Engineer: The target is a PTS EIIA type-2 domain-containing protein from Xanthomonadaceae, possibly just one domain of it.

Target sequence: MPYTDLLVADRIVQVVAPGTRDQVLDVAARLLSGDSPDWTGPIAEGLRGREALGSTGIGRGVAIPHCRSGALGEPVAAFLRLATPVDFKAHDGQPVDLVFAMASPRDRTQEHLDTLSELAGRFADPDFRETVREARDIAALRKLLLSGARRRAPAS

Starting minibinder, 94 residues: MTVREIVMKAVEEIIEELGYELNEHEILLTRFAFFIMYMDLKRRVPEATLEDFKDLLQKVKPAVVSLFREGEFPKESDEVLKELLDEFIKKNFN

This is the structural model for those sequences.
């Protein structure tokens, strides 16, 4: 599944004053819960619980926080560009400014891992990371990240 | 085969050699490291083929297995993988 299918504009944000890693995960959980605020707490707990088992920072300033939730019927993703890099305790020692968060239903194990691996492959490209970092504003960032998404056919 | 398929297969072979399952994050970190190696190989040797990348990963896999068994993955992996890439390029393209 292309990762761009999981994103919508409302879940792509810039975070000016991100604070700590836990505060970043809390923002991510609010985005991932969407119109279902009762799910924000469980998703935040899932993201923090996963992070406690070992950093989701994968290197080069990128983190992919993720969790499984029984509340979800389909995978959802959010992207956060952090104006100030935050320590995710990544193995390469680089603080994180690019965060791609994902929550998936519990029964989607293979699909979940495949999507995370596609993200890892895309963010391995230094030109892509630089392009994402250099996007001039949120509108440019959203256009960049949504450019590969499948669109419904126009009404005719 | 695509680069993604090559990377995913190499990680599956590492898991099989280890004899135990890696968790999702360990798989993602390893795949990311191999994607990085591909990008670095192609930047330094634009003419390198997918077969060259497969050959590189065959040399890399025993080192990654060792790092996991010693509890040193991913902490020590970046330097080890960088050295293996350097050696591979020197031997095969210089």
């Amino acid at each position: 599944m292309p990762y761009t299918d999981l994103l919508v504009a409302d879940r792509i944000v810039q975070v000016v004053a991100p604070g700590t890693r836990d505060q970043v995960l809390d923002v991510a959980a609010r985005l991932l819960s969407g119109d279902s605020p009762d799910w924000t707490g469980p998703i935040a707990e899932g993201l923090r619980g996963r992070e406690a088992l070992g950093s989701t920072g994968i290197g080069r300033g990128v983190a992919i926080p993720h969790c499984r939730s029984g509340a979800l019927g389909e995978p959802v993703a959010a992207f956060l560009r952090l104006a100030t890099p935050v320590d995710f305790k990544a193995h390469d020692g680089q603080p994180v400014d690019l965060v791609f968060a994902m929550a998936s239903p519990r029964d989607r194990t293979q699909e979940h891992l495949d999507t995370l691996s596609e993200l890892a492959g895309r963010f391995a490209d230094p030109d892509f990371r630089e392009t994402v970092r250099e996007a001039r504003d949120i509108a440019a960032l959203r256009k960049l990240l949504l450019s590969g998404a499948r669109r419904r056919a126009p009404a005719s | 085969m695509t680069v993604r398929e090559i990377v995913m297969k190499a990680v599956e072979e590492i898991i099989e050699e280890l004899g135990y399952e890696l968790n999702e994050h360990e798989i993602l970190l390893t795949r990311f490291a191999f994607f990085i190696m591909y990008m670095d190989l192609k930047r330094r040797v634009p003419e390198a083929t997918l077969e060259d990348f497969k050959d590189l990963l065959q040399k890399v896999k025993p080192a990654v297995v060792s790092l996991f068994r010693e509890g040193e993955f991913p902490k020590e992996s970046d330097e080890v993988l960088k050295e293996l890439l350097d050696e591979f390029i020197k031997k095969n393209f210089n």

Where is the site?

Analyst: The binder's second helix lies against a helical stretch of the target, from Leu113 to Ala124, and the loop carrying Ile58, Gly59 and Arg60. The target's Arg50 and His91 lie nearby. All structures and outcomes here are model predictions, not experimental findings. Substitutions are in the binder, and the partners named are the target's. Each mutant is made from and compared with the template, the best design so far.

Engineer: Take R4Y, I36V and P74A. Arg4 grazes Asp114, Ile36 packs against Arg60 and Ala124, and Pro74 rests on His91. Is this mutant a predicted improvement?

Analyst: No, a regression. The binder shifts: Tyr4 meets Ser117 and Glu118, Val36 moves to Ile58 and His91, and Ala74 has no steady partner. The binder's His25 loses its hydrogen bonds to Arg50 and Ser55, which may contribute.

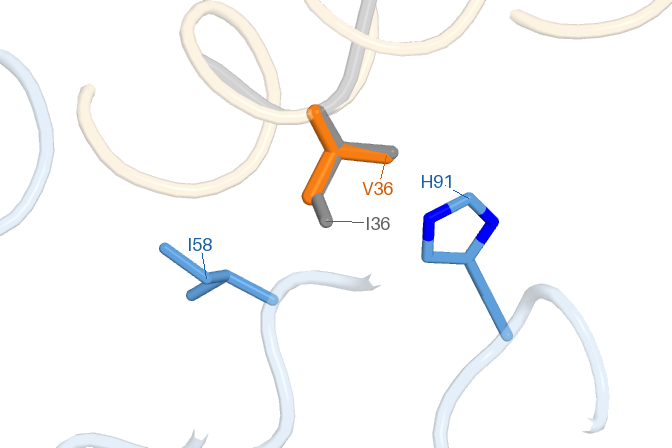
I36V overlaid near target Ile58 and His91, with the old side chain gray, the new one orange and target residues blue. Dashes in these pictures mark polar contacts in a single prediction; the text follows the consensus of the predictions, so the two can differ.

Engineer: Next, I27K, R31M and I36D. Ile27 touches Leu113, Arg31 hydrogen-bonds to Ser117, and Ile36 meets Arg60 and Ala124. Any predicted binding penalty?

Analyst: Yes, a large one. The binder sits differently, with Lys27 and Met31 disengaged and Asp36 only brushing the target. Charges replacing nonpolar packing residues probably disfavor the original arrangement.

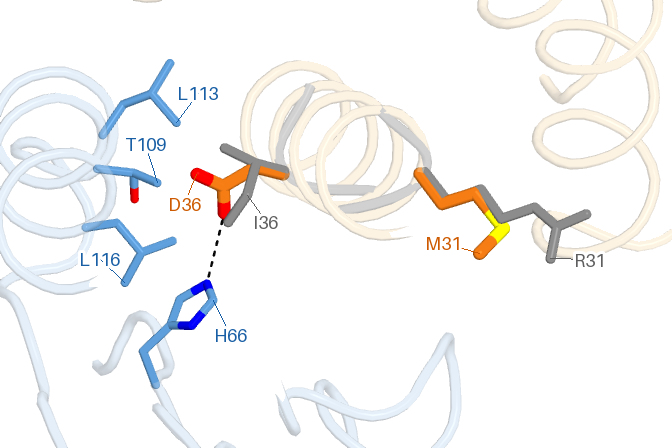
I36D and R31M overlaid near target Thr109 and Leu113.

Engineer: Glu24 forms a salt bridge with Arg68, Ile36 lies on Arg60 and Ala124, and Asp78 hydrogen-bonds to His91. Is modelled binding preserved, improved or reduced after E24D, I36E and D78E?

Analyst: Greatly reduced. In a different pose, Asp24 loses its partner, Glu36 pairs with Arg68, and Glu78 moves to Thr109 and Gln110. Again, an acid at 36 may be a poor neighbor for nonpolar Ala124.

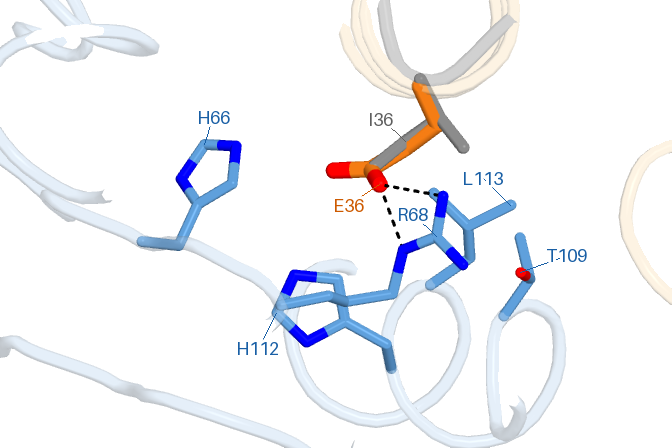
I36E overlaid near target His66 and Arg68.

Engineer: Phe32 covers Ile58, Gly59, Arg60, Ala120 and Ala124, while Asp40 skims Arg60. Would F32Y with D40E be expected to bind more weakly or more strongly?

Analyst: Probably neither, so the template stays. Tyr32 keeps most of the packing and hydrogen-bonds to the Gly59 backbone, but neither it nor Glu40 holds Arg60. Gains and losses may cancel.

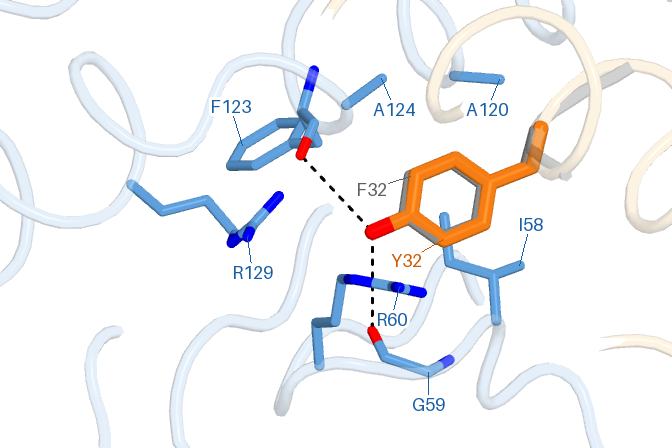
F32Y among target Ile58, Gly59, Ala120 and Ala124.

Engineer: Leu28 packs against Leu116, Arg31 bonds to Ser117, and Pro74 touches His91. Say whether L28E, R31H and P74G raise predicted binding.

Analyst: They don't; they lower it sharply. The binder repositions, with Glu28 on His112 and Leu113, His31 on Leu113, and Gly74 free. Burying a carboxylate against Leu116 is likely costly.

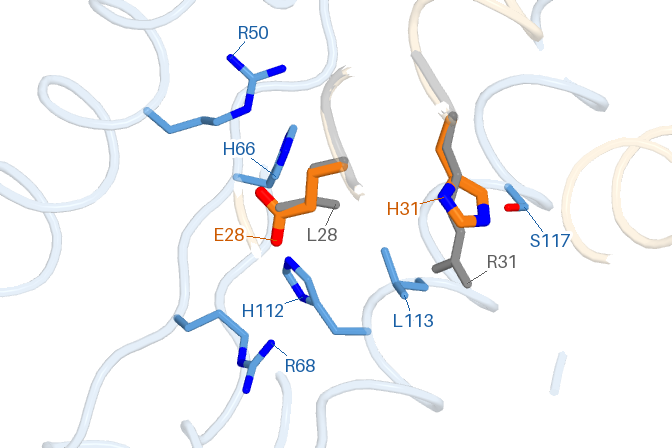
L28E and R31H overlaid near target His112 and Leu113.

Engineer: Now L28H and M39D. Leu28 sits on Leu116, and Met39 spans Ala124, Asp125 and Pro126. Do these tend to improve or spoil modelled binding?

Analyst: They spoil it badly, leaving no reliable placement. Plausibly, polar histidine suits Leu116 poorly and Asp39 is repelled by the target's Asp125.

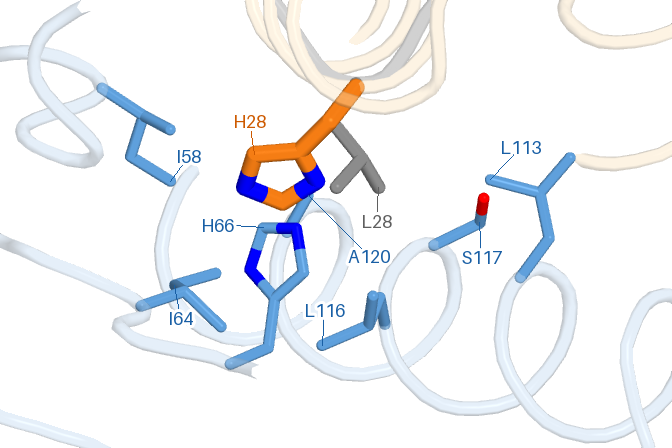
L28H overlaid near target Ile64 and Leu116.

Engineer: Consider E24K, F32Y, M39Y and D78E. Glu24 pairs with Arg68, Phe32 bridges the Ile58 loop and Ala120, Met39 covers Ala124 to Pro126, and Asp78 bonds to His91. Does predicted binding improve?

Analyst: Yes, and this becomes the template. Tyr32 bonds to the Gly59 backbone, Tyr39 keeps methionine's partners, and the longer Glu78 adds a salt bridge to Arg60. These additions may outweigh the like charges now adjacent: Lys24 near target Arg68, and Glu78 near target Asp92. No substitution can be credited alone.

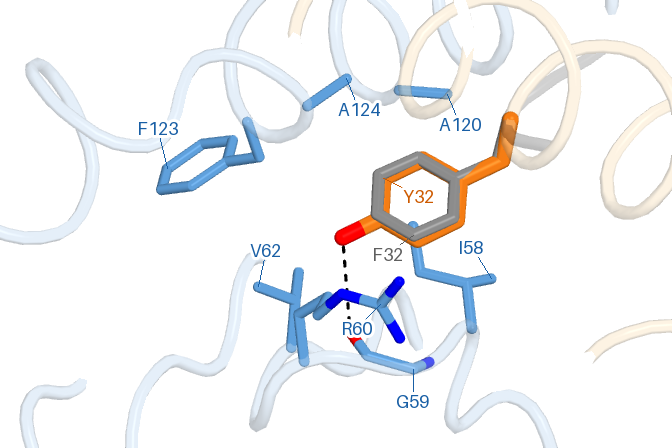
F32Y beside target Gly59, Ala120 and Phe123.

Engineer: Arg4 now bonds to the Asp114 backbone, Leu29 touches Ile58, Arg31 holds Ser117, and Tyr32 bonds to Gly59. Any expected penalty from R4K, L29M, R31N and Y32W?

Analyst: Yes, a penalty. Met29 and Asn31 keep their partners, and Trp32 packs more widely, bonding to the Ile58 backbone instead. But Lys4 only grazes Glu118, and the binder's His25 and Glu78 lose their bonds to Ser55 and His91. The bigger ring may unsettle the surrounding fit.

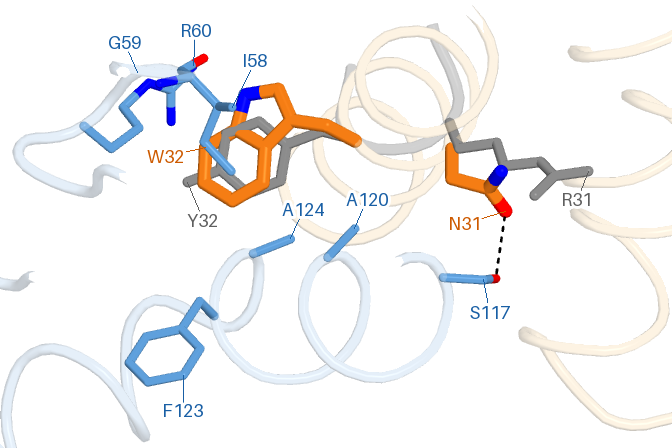
Y32W and R31N near target Ile58, Ser117 and Phe123.

Engineer: Next are R4V, L29I, F35Y and E78D. Arg4 holds Asp114, Leu29 meets Ile58, Phe35 covers Gly121 and Ala124, and Glu78 engages Arg60, His91 and Asp92. Is predicted binding preserved, improved or reduced?

Analyst: Reduced. Ile29 and Tyr35 keep their packing, but Val4 disengages and Asp78 hardly reaches His91 or Asp92. The lost polar contacts may be responsible.

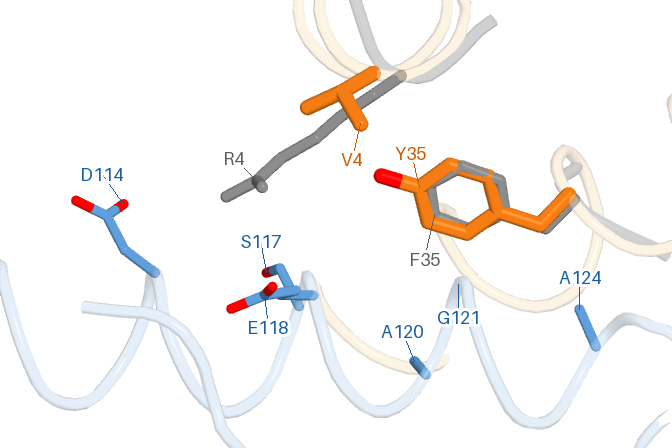
F35Y and R4V near target Asp114, Gly121 and Ala124.

Engineer: Met1 has no lasting contact, and Tyr39 lies across Ala124, Asp125 and Pro126. Would M1L with Y39V be modelled as weaker or stronger?

Analyst: Much weaker, most likely. Leu1 stays free and Val39 keeps the same partners, but the binder's Phe35 leaves Ala124 and its Glu78 leaves His91. Small, beta-branched valine may cover less surface and suit the helix poorly, though the contacts hardly explain so large a drop.

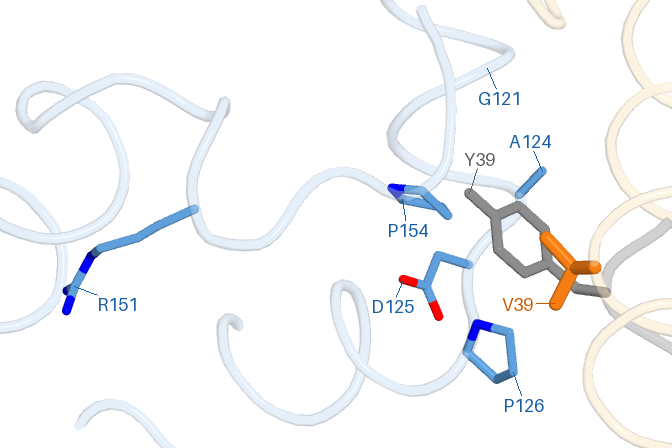
Y39V beside target Ala124, Asp125 and Pro126.

Engineer: His25 bonds to Arg50 and the Ser55 backbone, Arg31 to Ser117, and Ile36 packs against Arg60 and Ala124. Say whether H25T, R31L and I36V raise expected binding.

Analyst: They do, and all carry forward. Thr25 bonds to His66, Leu31 rests on Ser117, and Val36 keeps Ala124. The binder's Met8 gains Ser117, and its Tyr32 packs and bonds with Phe123. Less bulk may let the helices settle closer. I36V also appears in the first mutant, so its company seems to matter.

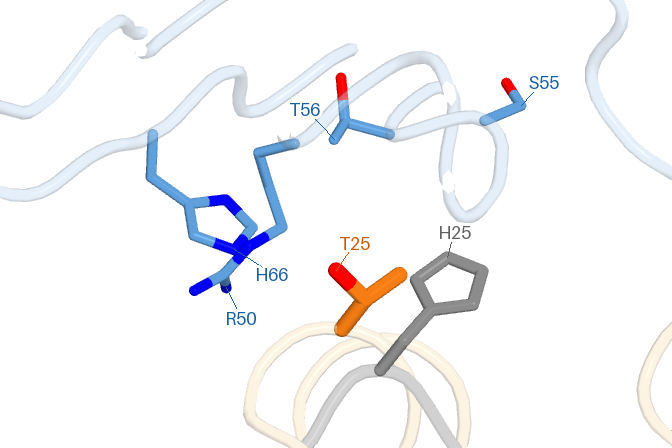
H25T near target Arg50, Ser55 and His66.

Engineer: Arg4 now only brushes Asp114, Ser117 and Glu118, and Thr25 bonds to His66. Do R4Q and T25H tend to improve or spoil predicted binding?

Analyst: They tend to improve it, giving a new template. Gln4 bonds to the Asp114 backbone and packs against Ser117 and Glu118. His25 returns to Arg50, Thr56 and the Ser55 backbone, although Tyr32 loses its bond to Phe123. This hints that the previous gain owes more to Leu31 or Val36 than to threonine.

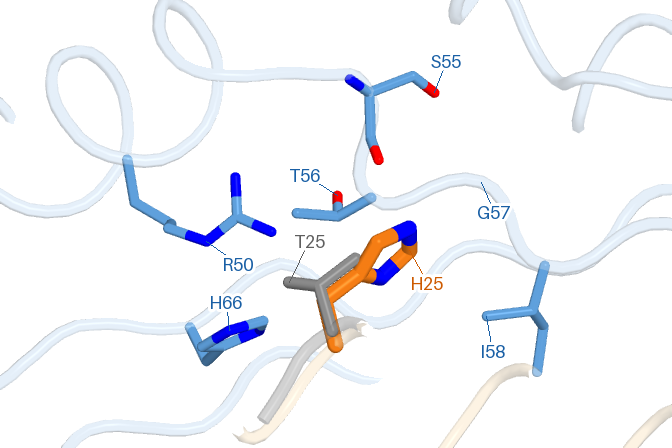
T25H beside target Arg50, Ser55 and Thr56.

Engineer: Leu28 now contacts Ile64 and Leu116, Leu31 covers Leu113, Leu116 and Ser117, and Glu78 holds Arg60 and His91. Are L28F, L31V and E78A a computed improvement?

Analyst: No, a severe regression, with no dependable pose. Phenylalanine may be too bulky for leucine's niche, and valine too short to span the target helix.

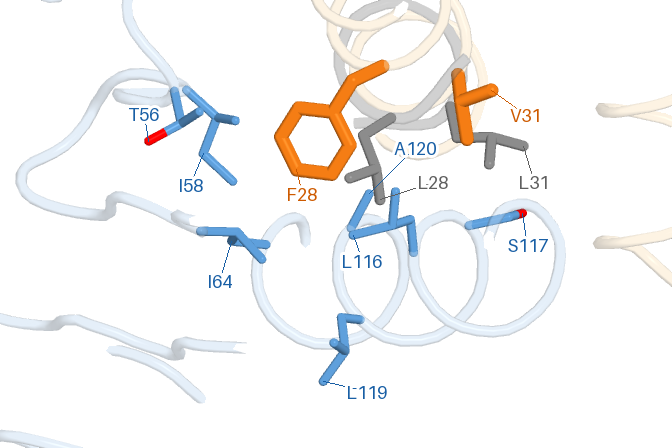
L28F and L31V near target Ile64, Leu116 and Ser117.

Engineer: Glu12 touches Leu113, His25 bonds to Ser55, Leu29 meets Ile58, and Val36 meets Ala124. Any modelled penalty from E12L, H25Y, L29Q and V36F?

Analyst: Yes, a heavy one. Leu12 disengages, Tyr25 packs without the Ser55 bond, Gln29 trades Ile58 for that bond, and Phe36 extends to Gly59 and Arg60. The binder's Gln4 and Met8 also lose contacts, suggesting the larger rings tilt its first helix away.

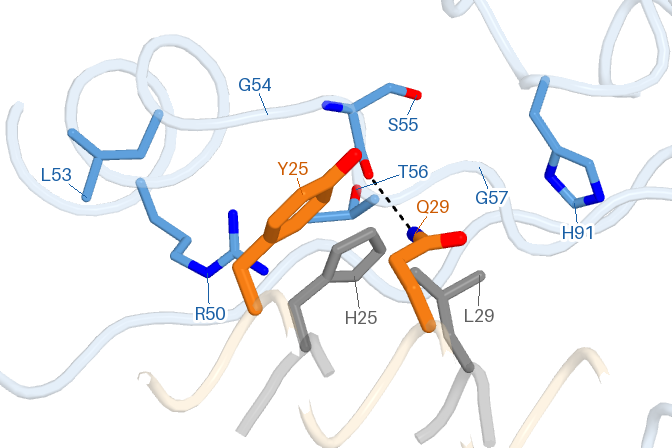
H25Y and L29Q near target Arg50, Gly54 and Ser55.

Engineer: Pro74 rests on His91, and Glu78 engages Arg60, His91 and Asp92. Is expected binding preserved, improved or reduced after P74E and E78L?

Analyst: Roughly preserved, and the template stands. Glu74 and Leu78 scarcely reach the target, but the binder's Asp40 takes over the Arg60 salt bridge, perhaps compensating.

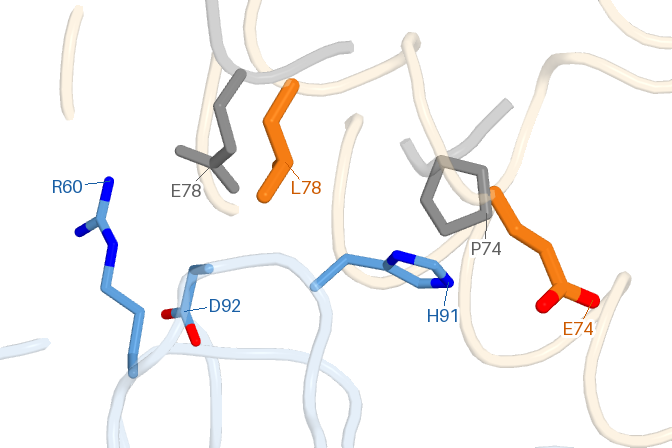
E78L and P74E near target Arg60, His91 and Asp92.

Engineer: Gln4 bonds to Asp114 and lies along Ser117 and Glu118, while Glu12 packs against Leu113. Would Q4S with E12D be predicted weaker or stronger?

Analyst: Weaker, most likely. Ser4 bonds to Ser117 instead, and Asp12 only grazes Leu113. The polarity is similar, so lost reach is the probable cause.

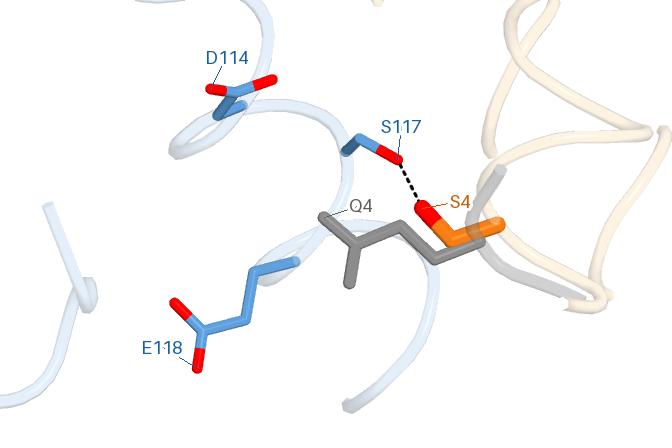
Q4S near target Asp114, Ser117 and Glu118.

Engineer: His25 sits at Arg50, Ser55 and Thr56, Leu28 on Ile64 and Leu116, and Leu29 on Ile58. Say whether H25N, L28D and L29Q raise computed binding.

Analyst: They don't; it falls steeply, and no convincing complex emerges. Polar groups probably cannot shed their water favorably against this hydrophobic patch.

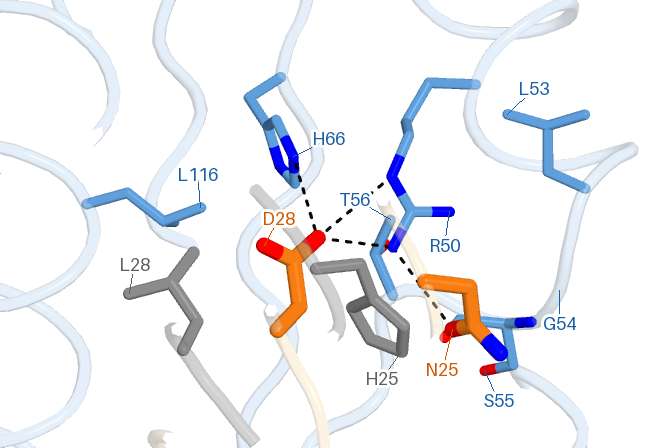
H25N and L28D near target Arg50, Ser55 and Leu116.

Engineer: Leu28 and Leu31 share Leu116, and Glu78 pairs with Arg60. Do L28K, L31V and E78R tend to improve or spoil predicted binding?

Analyst: They spoil it severely, and the binder's position becomes uncertain. Lys28 would bury a charge, Val31 would reach less far, and Arg78 would face the target's positive Arg60. Any of these could contribute.

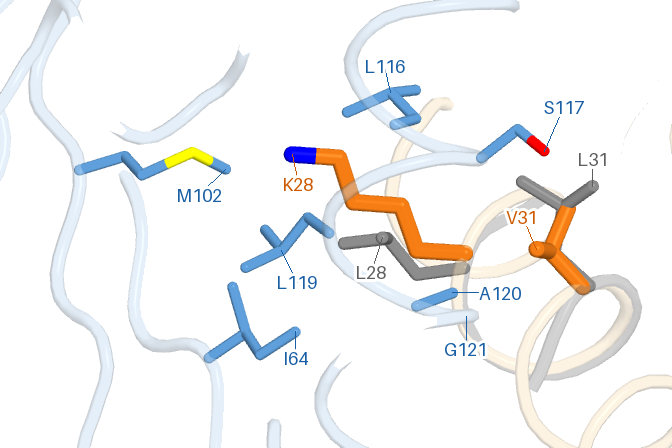
L28K and L31V overlaid near target Ile64, Leu116 and Ser117.

Engineer: Which design is best overall?

Analyst: The template carrying R4Q, E24K, R31L, F32Y, I36V, M39Y and D78E, with His25 restored. It is predicted to bind far better than the start, with a confidently modelled interface in which Lys24 pairs with the target's Glu111.

Final sequence: MTVQEIVMKAVEEIIEELGYELNKHEILLTLYAFFVMYYDLKRRVPEATLEDFKDLLQKVKPAVVSLFREGEFPKESEEVLKELLDEFIKKNFN

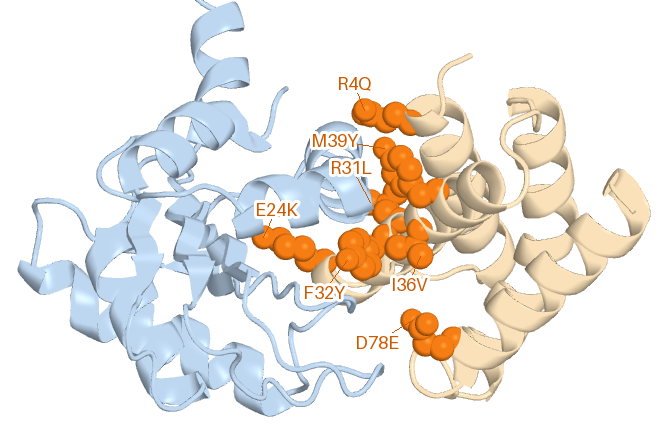
The final complex, with the target pale blue, the binder pale orange and side chains differing from the start as orange spheres.

Engineer: What does this target want from a binder?

Analyst: The predictions favor a nonpolar face on the second helix: Leu28 against Ile64 and Leu116, Leu29 against Ile58, and Leu31 against Leu113 to Ser117. Farther along, they favor Tyr32 bonding to Gly59, Phe35 over Ala120 and Gly121, a compact Val36 at Ala124, and a large residue such as Tyr39 over Pro126. At the edges, they favor His25 by Ser55 and side chains with reach at 4 and 12, while 74 and 78 look more tolerant.

They disfavor acids at 36, short side chains at 39 and, above all, replacing Leu28. Every mutant that replaces it is modelled as far worse, though always alongside other substitutions.